User: The target is the HTH-type transcriptional regulator YczG from Actinomycetes: MSDDRHPATEDLRLRKVLAALADPVRLTMVRALAALDESPCVELHHTAGLTISQPTFSHHQKVLREAGILRERVHGAQRIISLRTEDLDACFPGLLKAVLATPEDLV

The starting nanobody, numbered sequentially rather than by an antibody scheme, is: EVQLVESGGGLVQPGRSLTLSCAASGSPDALSNAGWYRQAPGKQRELVAAISSWAEFYADSVKGRFTISRDNAKNSIYLQMNSLRPEDTALYYCARFINRFGVPDYWGQGTQVTVSS

The two are predicted to dock like this:
């Protein structure tokens, strides 16, 4: 069953995914998660080296979650986030890989 | 049991380059998801670069200067450090990630990099 906070895989839309990825903060978050596999939510802000406020970071996380790019789960007292890599690759073959393979000077 | 051994540290002048190496033993794919951390005196350990099958990630302070790479045949990762600055002075650790909590569970013993005139 899909989580109400996460769109079902069949409800993913290219336009929402592309819009969510068209932001340098969210691209940094996605690159970090792709390299780290998963992260506690509070750790990602620090690990990604972002100098934004916590409410701004939470907004970016929400945009990525609602687009279907990241997944959030609870483990103990922590919220763990990861990329929905299998779902994204199933719906949009090659998209995430192309985004992640893009050289930093073209981002 | 996985063991990680770093090498390649040293004393260098600002603007010069170093390559750090980390070799793993105990498992053939020990470094498939791994990274480099550093800790300067009096500071917390920080992620410098990470690599997985999907992506590489770099801290803002090292982007464009450092490159992480992996050689699966040698069960090793590397950190090419160009245009070194005094603020890059730190003990550099190789680490592997377990997928639980996204936090490294195996660390090397560290290799010292000192950038000074």
């Amino acid at each position: 069953m899909s989580d109400d906070r996460h769109p079902a895989t069949e409800d993913l839309r290219l336009r929402k995914v592309l819009a969510a990825l068209a932001d340098p903060v969210r691209l940094t978050m996605v690159r970090a998660l792709a390299a780290l596999d998963e992260s506690p939510c509070v750790e990602l802000h620090h690990t990604a080296g972002l100098t934004i406020s916590q409410p701004t970071f939470s907004h970016h996380q929400k945009v990525l979650r609602e687009a279907g790019i990241l997944r959030e789960r609870v483990h103990g007292a922590q919220r763990i986030i990861s990329l929905r890599t299998e779902d994204l690759d199933a719906c949009f073959p090659g998209l995430l890989k192309a985004v992640l393979a893009t050289p930093e000077d073209l981002v | 049991e996985v063991q990680l051994v770093e090498s390649g540290g040293g004393l260098v002048q600002p603007g010069r380059s170093l390559t750090l190496s980390c070799a793993a033993s105990g498992s053939p794919d020990a470094l498939s998801n791994a990274g480099w951390y550093r800790q300067a005196p009096g500071k917390q350990r920080e992620l410098v670069a990470a690599i997985s099958s999907w992506a590489e990630f770099y801290a803002d302070s090292v982007k464009g200067r450092f490159t992480i790479s992996r050689d699966n045949a040698k069960n090793s990762i590397y950190l090419q450090m160009n245009s070194l600055r005094p603020e890059d002075t730190a003990l550099y650790y190789c680490a592997r990630f377990i997928n639980r909590f996204g936090v490294p569970d195996y660390w090397g013993q560290g290799t010292q990099v000192t950038v000074s005139s």

Expert: Every structure and effect on binding described here comes from computation, not measurement.

User: The first step combines A50M, S52M, F57E and R100N in the binder. A50 grazes target A35 and L36, and R100 grazes target E38. S52 hydrogen-bonds to the target's A34 backbone, while F57 rests against target R31, A32 and A48. What happens?

Expert: The variant underperforms in silico, so the start remains the parent sequence. No reliable pose emerges. Losing the serine's hydroxyl and the aromatic ring may hurt, but the four effects cannot be separated.

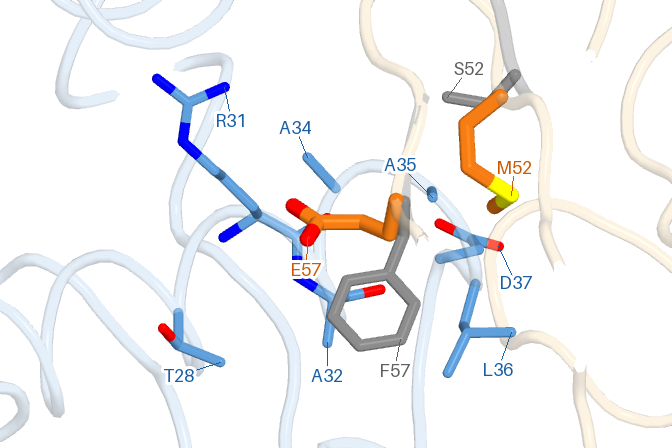
F57E and S52M are overlaid on the parent pose near target R31, A34 and A35, with old side chains gray, new ones orange and target residues blue. In every panel, a dashed line is a polar contact in that particular model; only those that persist from model to model count as bonds in the text.

User: What about A50Y alone, where the alanine brushes target A35 and L36?

Expert: Predicted binding is weaker, and the binder cannot be placed with confidence. There is probably too little room for a ring against this helix.

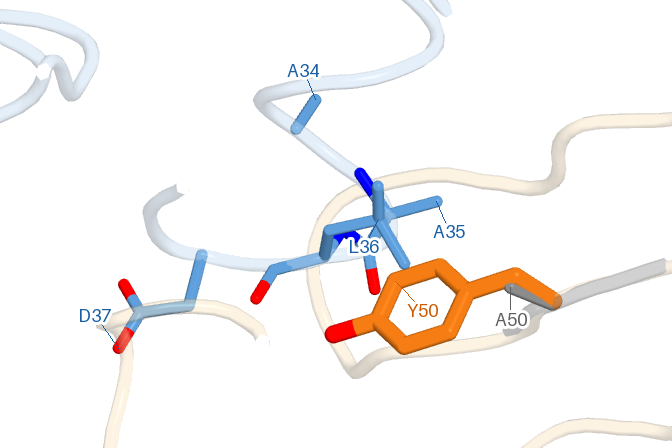
A50Y is overlaid on the parent pose beside target A35 and L36.

User: Next come A50D, A55V, F57L and F101L. A50, A55 and F57 meet the target helix around A34, and F101 lies against target H75 and I80.

Expert: This is a poorer predicted binder, with no dependable pose. A buried charge or reduced aromatic packing could be responsible, though neither is isolated.

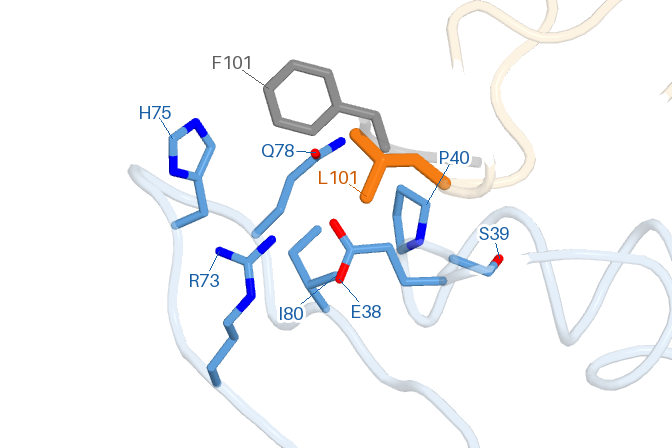
F101L is shown with target E38, H75 and I80.

User: How do N33L and S52N fare? N33 skims target A35, L36 and D37, and S52 bonds to the target's A34 backbone.

Expert: Predicted binding is about the same, and the parent sequence stays. L33 packs against target L36 and D37, while N52 keeps the backbone bond and adds one to D37. Elsewhere, A55 leaves target L100 and F101 loses its bond to target E38, so gains and losses may cancel.

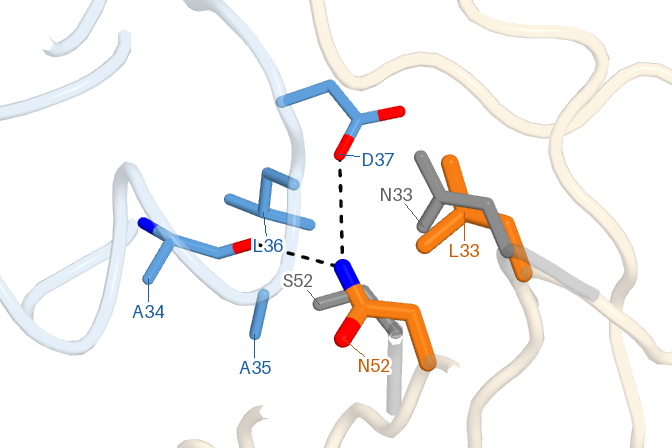
S52N and N33L appear beside target A34 through D37.

User: In CDR3, N99 leans on D37 in a target loop. What does N99G do?

Expert: It outperforms in silico and becomes the parent sequence. G99 only brushes target D37 and E38, so contacts do not explain the gain. Glycine may let CDR3 bend more comfortably.

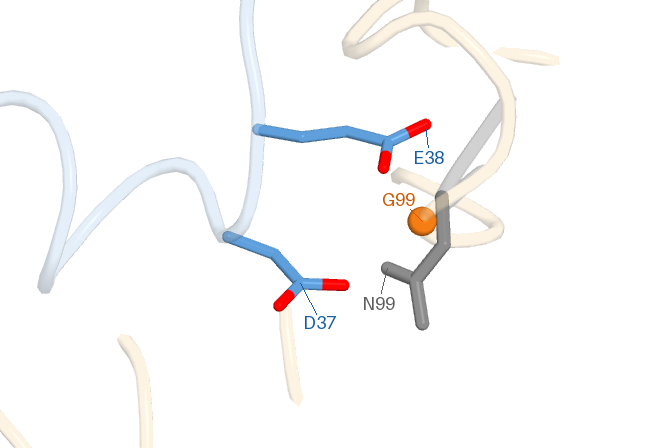
N99G is shown with target D37 and E38.

User: And G102K, where the glycine lightly touches target E38 and S39?

Expert: The variant is predicted to bind far more weakly and has no reliable pose. Despite the nearby glutamate, glycine's small size or backbone freedom probably matters more than a complementary charge.

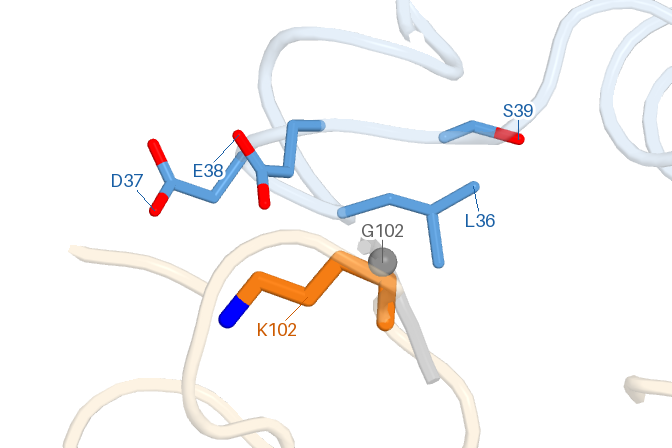
G102K appears near target D37, E38 and S39.

User: In CDR2, E56 makes only glancing contact with target R31 and A35. What about E56T?

Expert: Predicted binding is essentially unchanged, so the mutation is not kept. Threonine grazes the same residues, suggesting a peripheral position.

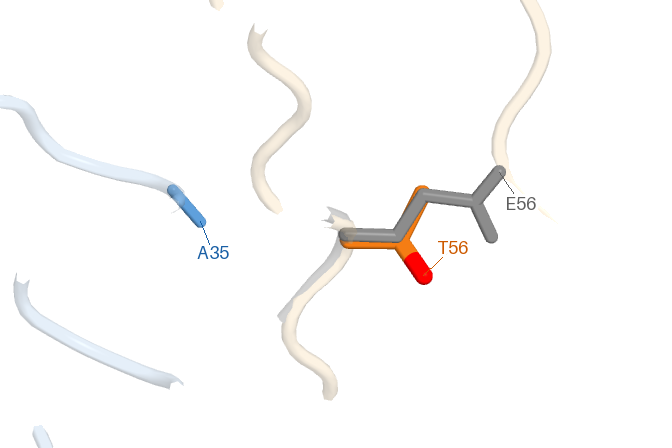
E56T is shown beside target A35.

User: F101G removes the ring lying against target H75 and I80. How does that go?

Expert: It is computed to be favorable and joins the parent sequence. The packing disappears, but G101 keeps the backbone hydrogen bond to target E38. Contacts alone do not account for this, though a more flexible loop may settle better.

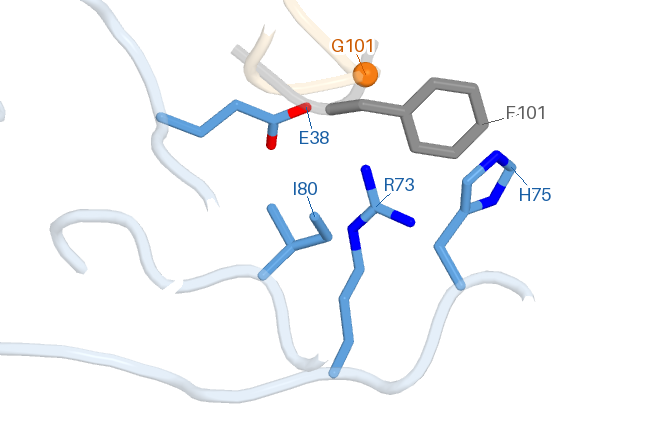
F101G appears with target E38, H75 and I80.

User: Binder G101 and G102 now both bond to target E38 through their backbones. What follows from G101H with G102Y?

Expert: The pair underperforms in silico. Both bonds survive, and Y102 adds packing against target E38, P40, H75, Q78 and I80. Loop strain may outweigh that extra contact.

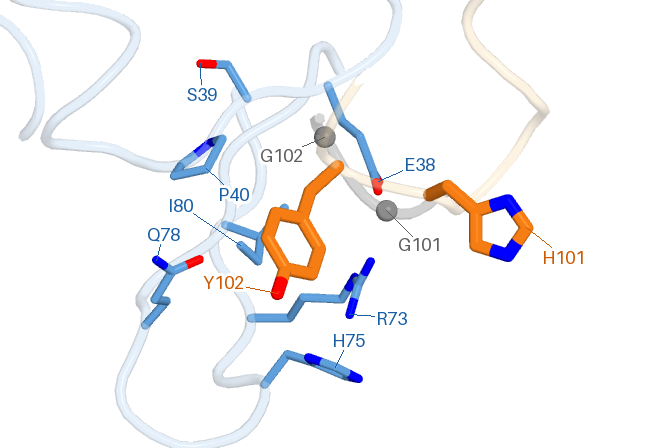
G102Y and G101H are shown near target E38, P40, H75 and I80.

User: And G101Y alone, at the glycine whose backbone bonds to target E38?

Expert: Predicted binding is weaker. Y101 keeps the bond and reaches target P40, but not H75 or I80. In this background, the ring may gain too little to repay the lost flexibility.

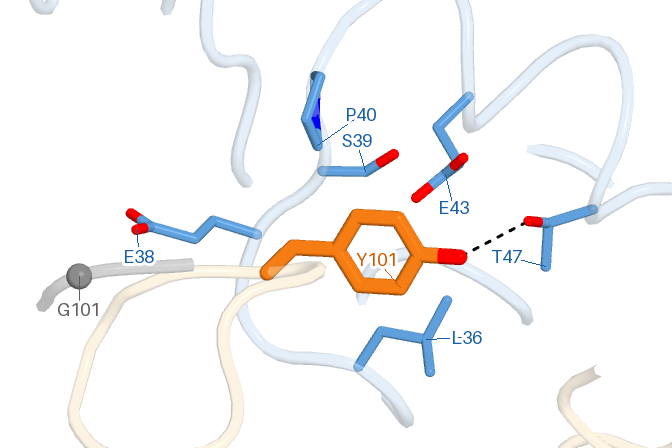
G101Y appears near target E38 and P40, with the parent overlaid on the new pose.

User: The next step combines N33R, E56T, G101F and V103R. On the target, N33 skims A35 through D37, E56 skims R31 and A35, G101 bonds to E38, and V103 brushes P40.

Expert: This variant is predicted to bind far more tightly, and all four mutations enter the parent sequence. R33 forms a salt bridge with target D37, and R103 forms one with target E43. F101 packs against target P40, H75 and I80, while T56 stays peripheral. Binder Y58 and K63 also gain contacts with target E104 and T28, respectively, though some packing on target A35 and T47 is lost. Matching the acidic residues plausibly helps, but no single mutation can take the credit.

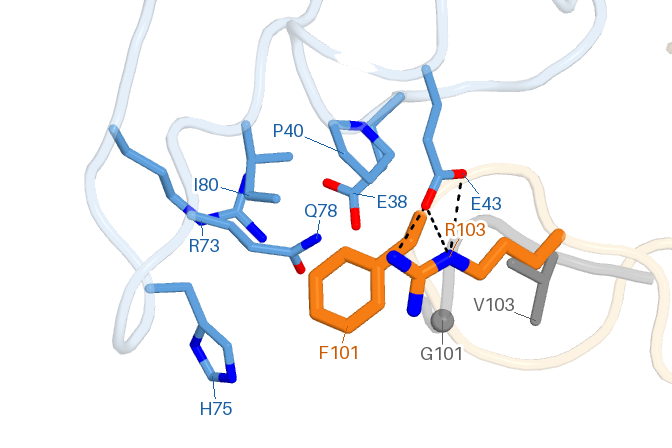
G101F and V103R appear near target P40, E43 and H75, with the parent overlaid on the new pose.

User: What about S52M, Y58R, G102Y and R103K? S52 and G102 bond to the target backbone at A34 and E38, Y58 rests on target E104, and R103 pairs with target E43.

Expert: That is a much poorer predicted binder, without a trustworthy pose. Methionine cannot replace the serine's hydrogen bond, and tyrosine may distort CDR3, but the blame cannot be assigned.

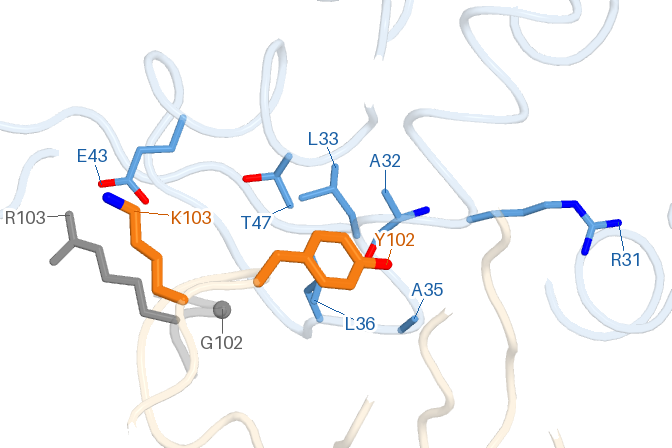
G102Y and R103K are overlaid on the parent pose near target L36, E43 and T47.

User: R33 lies against target L36 and forms the salt bridge with D37. How does R33G compare?

Expert: It is computed to be unfavorable. G33 has no stable target contact, and the contacts gained by binder Y58 and K63 vanish too. The arginine seems to steady the wider interface.

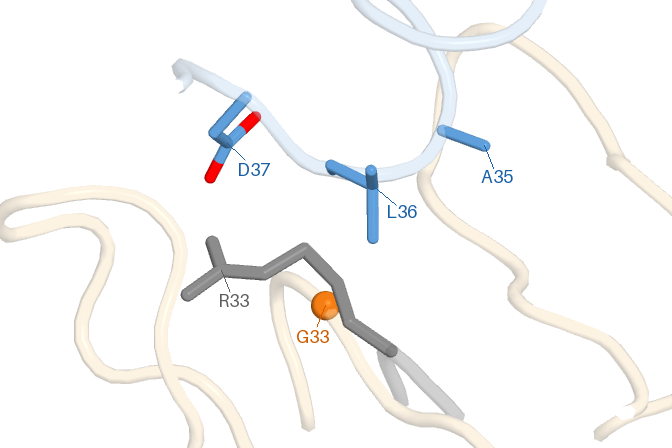
R33G is shown with target A35, L36 and D37.

User: Next are F97I and F101W. F97 contacts target L36, and F101 covers target P40, H75 and I80.

Expert: Predicted binding is stronger, making this the parent sequence. I97 still meets target L36, and W101 adds target Q78 to the ring's contacts. Binder R100 gains a hydrogen bond to target H75 and no longer sits near the like-charged target R73. Broader packing and less repulsion may both help, though the two mutations are not separated.

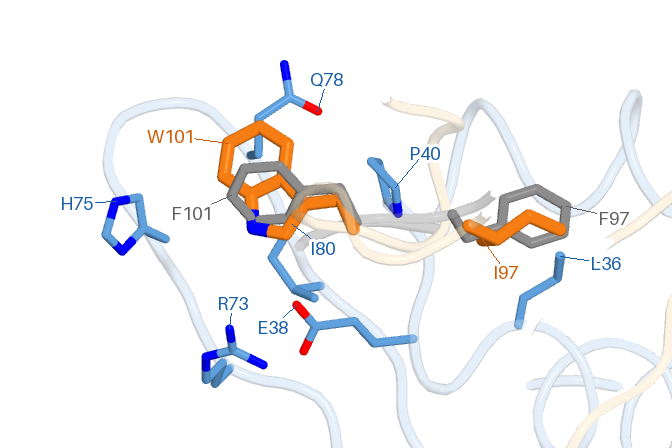
F101W and F97I appear with target L36, P40, H75 and Q78.

User: G102 shares a backbone-to-backbone hydrogen bond with target E38. What does G102H do?

Expert: It underperforms in silico. H102 packs against target P40 and E43 but loses that bond, and binder W54 loses its bond to the target's A34 backbone. A side chain here probably shifts the binder's seating.

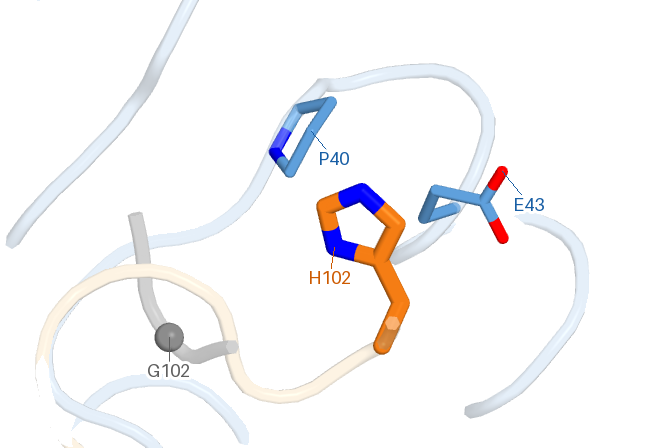
G102H appears beside target P40 and E43, with the parent overlaid on the new pose.

User: And S52I with F57W? S52 bonds to the target's A34 backbone, and F57 sits among target T28, R31, A32 and A48.

Expert: Predicted binding is far weaker, and no convincing pose emerges. Isoleucine lacks the hydrogen-bond donor that serine and asparagine offer, and tryptophan may overfill its site. Either could be responsible.

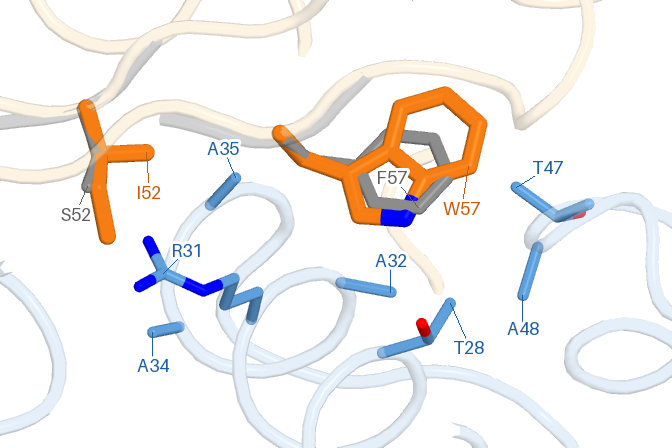
F57W and S52I are overlaid on the parent pose near target R31, A34 and A48.

User: W101 spans target P40, H75, Q78 and I80. What about W101Y?

Expert: The two are about level in silico, so tryptophan stays. Y101 loses target H75 but keeps the other packing and the backbone bond to E38. Either ring appears to suit this version of the loop.

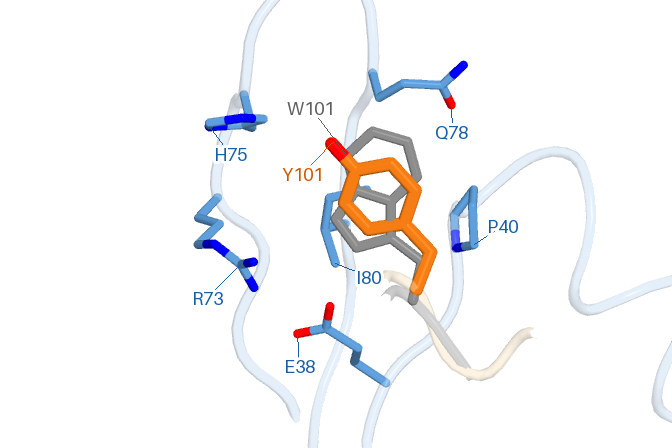
W101Y is shown with target P40, H75, Q78 and I80.

User: R33 now bonds to the target backbone at A34 and A35 and lies along A35 through D37. How does R33H fare?

Expert: The variant is predicted to bind more weakly. H33 only grazes that stretch, and binder R100 loses its bond to target H75. Histidine probably lacks the reach to engage the carbonyls at the helix end.

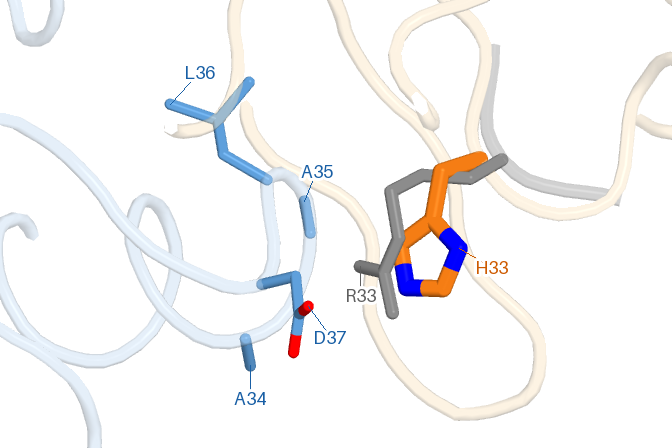
R33H appears beside target A34 through D37.

User: Which design ranks highest, and what does this target want?

Expert: The best predicted binder, far ahead of the start, carries N33R, E56T, F97I, N99G, F101W and V103R: EVQLVESGGGLVQPGRSLTLSCAASGSPDALSRAGWYRQAPGKQRELVAAISSWATFYADSVKGRFTISRDNAKNSIYLQMNSLRPEDTALYYCARIIGRWGRPDYWGQGTQVTVSS

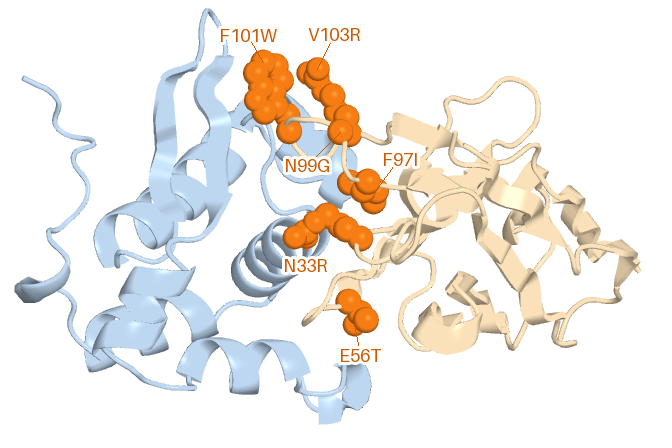
The whole complex shows the target in pale blue and the binder in pale orange, with side chains that differ from the start as orange spheres.

The predictions favor a binder that grips the target helix around A34 and the acidic loop after it. At the helix, they favor arginine at binder position 33, a small residue at 50, a compact hydrogen-bond donor at 52 and hydrophobic packing from F57 and I97. Binder W54, never varied, covers target T85, L96, K97 and L100.

In CDR3, they favor glycine at 99 and 102, and the best design has R103 facing target E43. Tryptophan or tyrosine at 101 suits the target patch around P40 and I80, although glycine is preferred in an earlier background, so the ring's value depends on its surroundings.

They disfavor bulk at binder position 50, glycine or histidine at 33, and every replacement tried at 102. Nonpolar residues at 52 and substitutions of F57 also look risky, though that evidence comes only from combined mutations.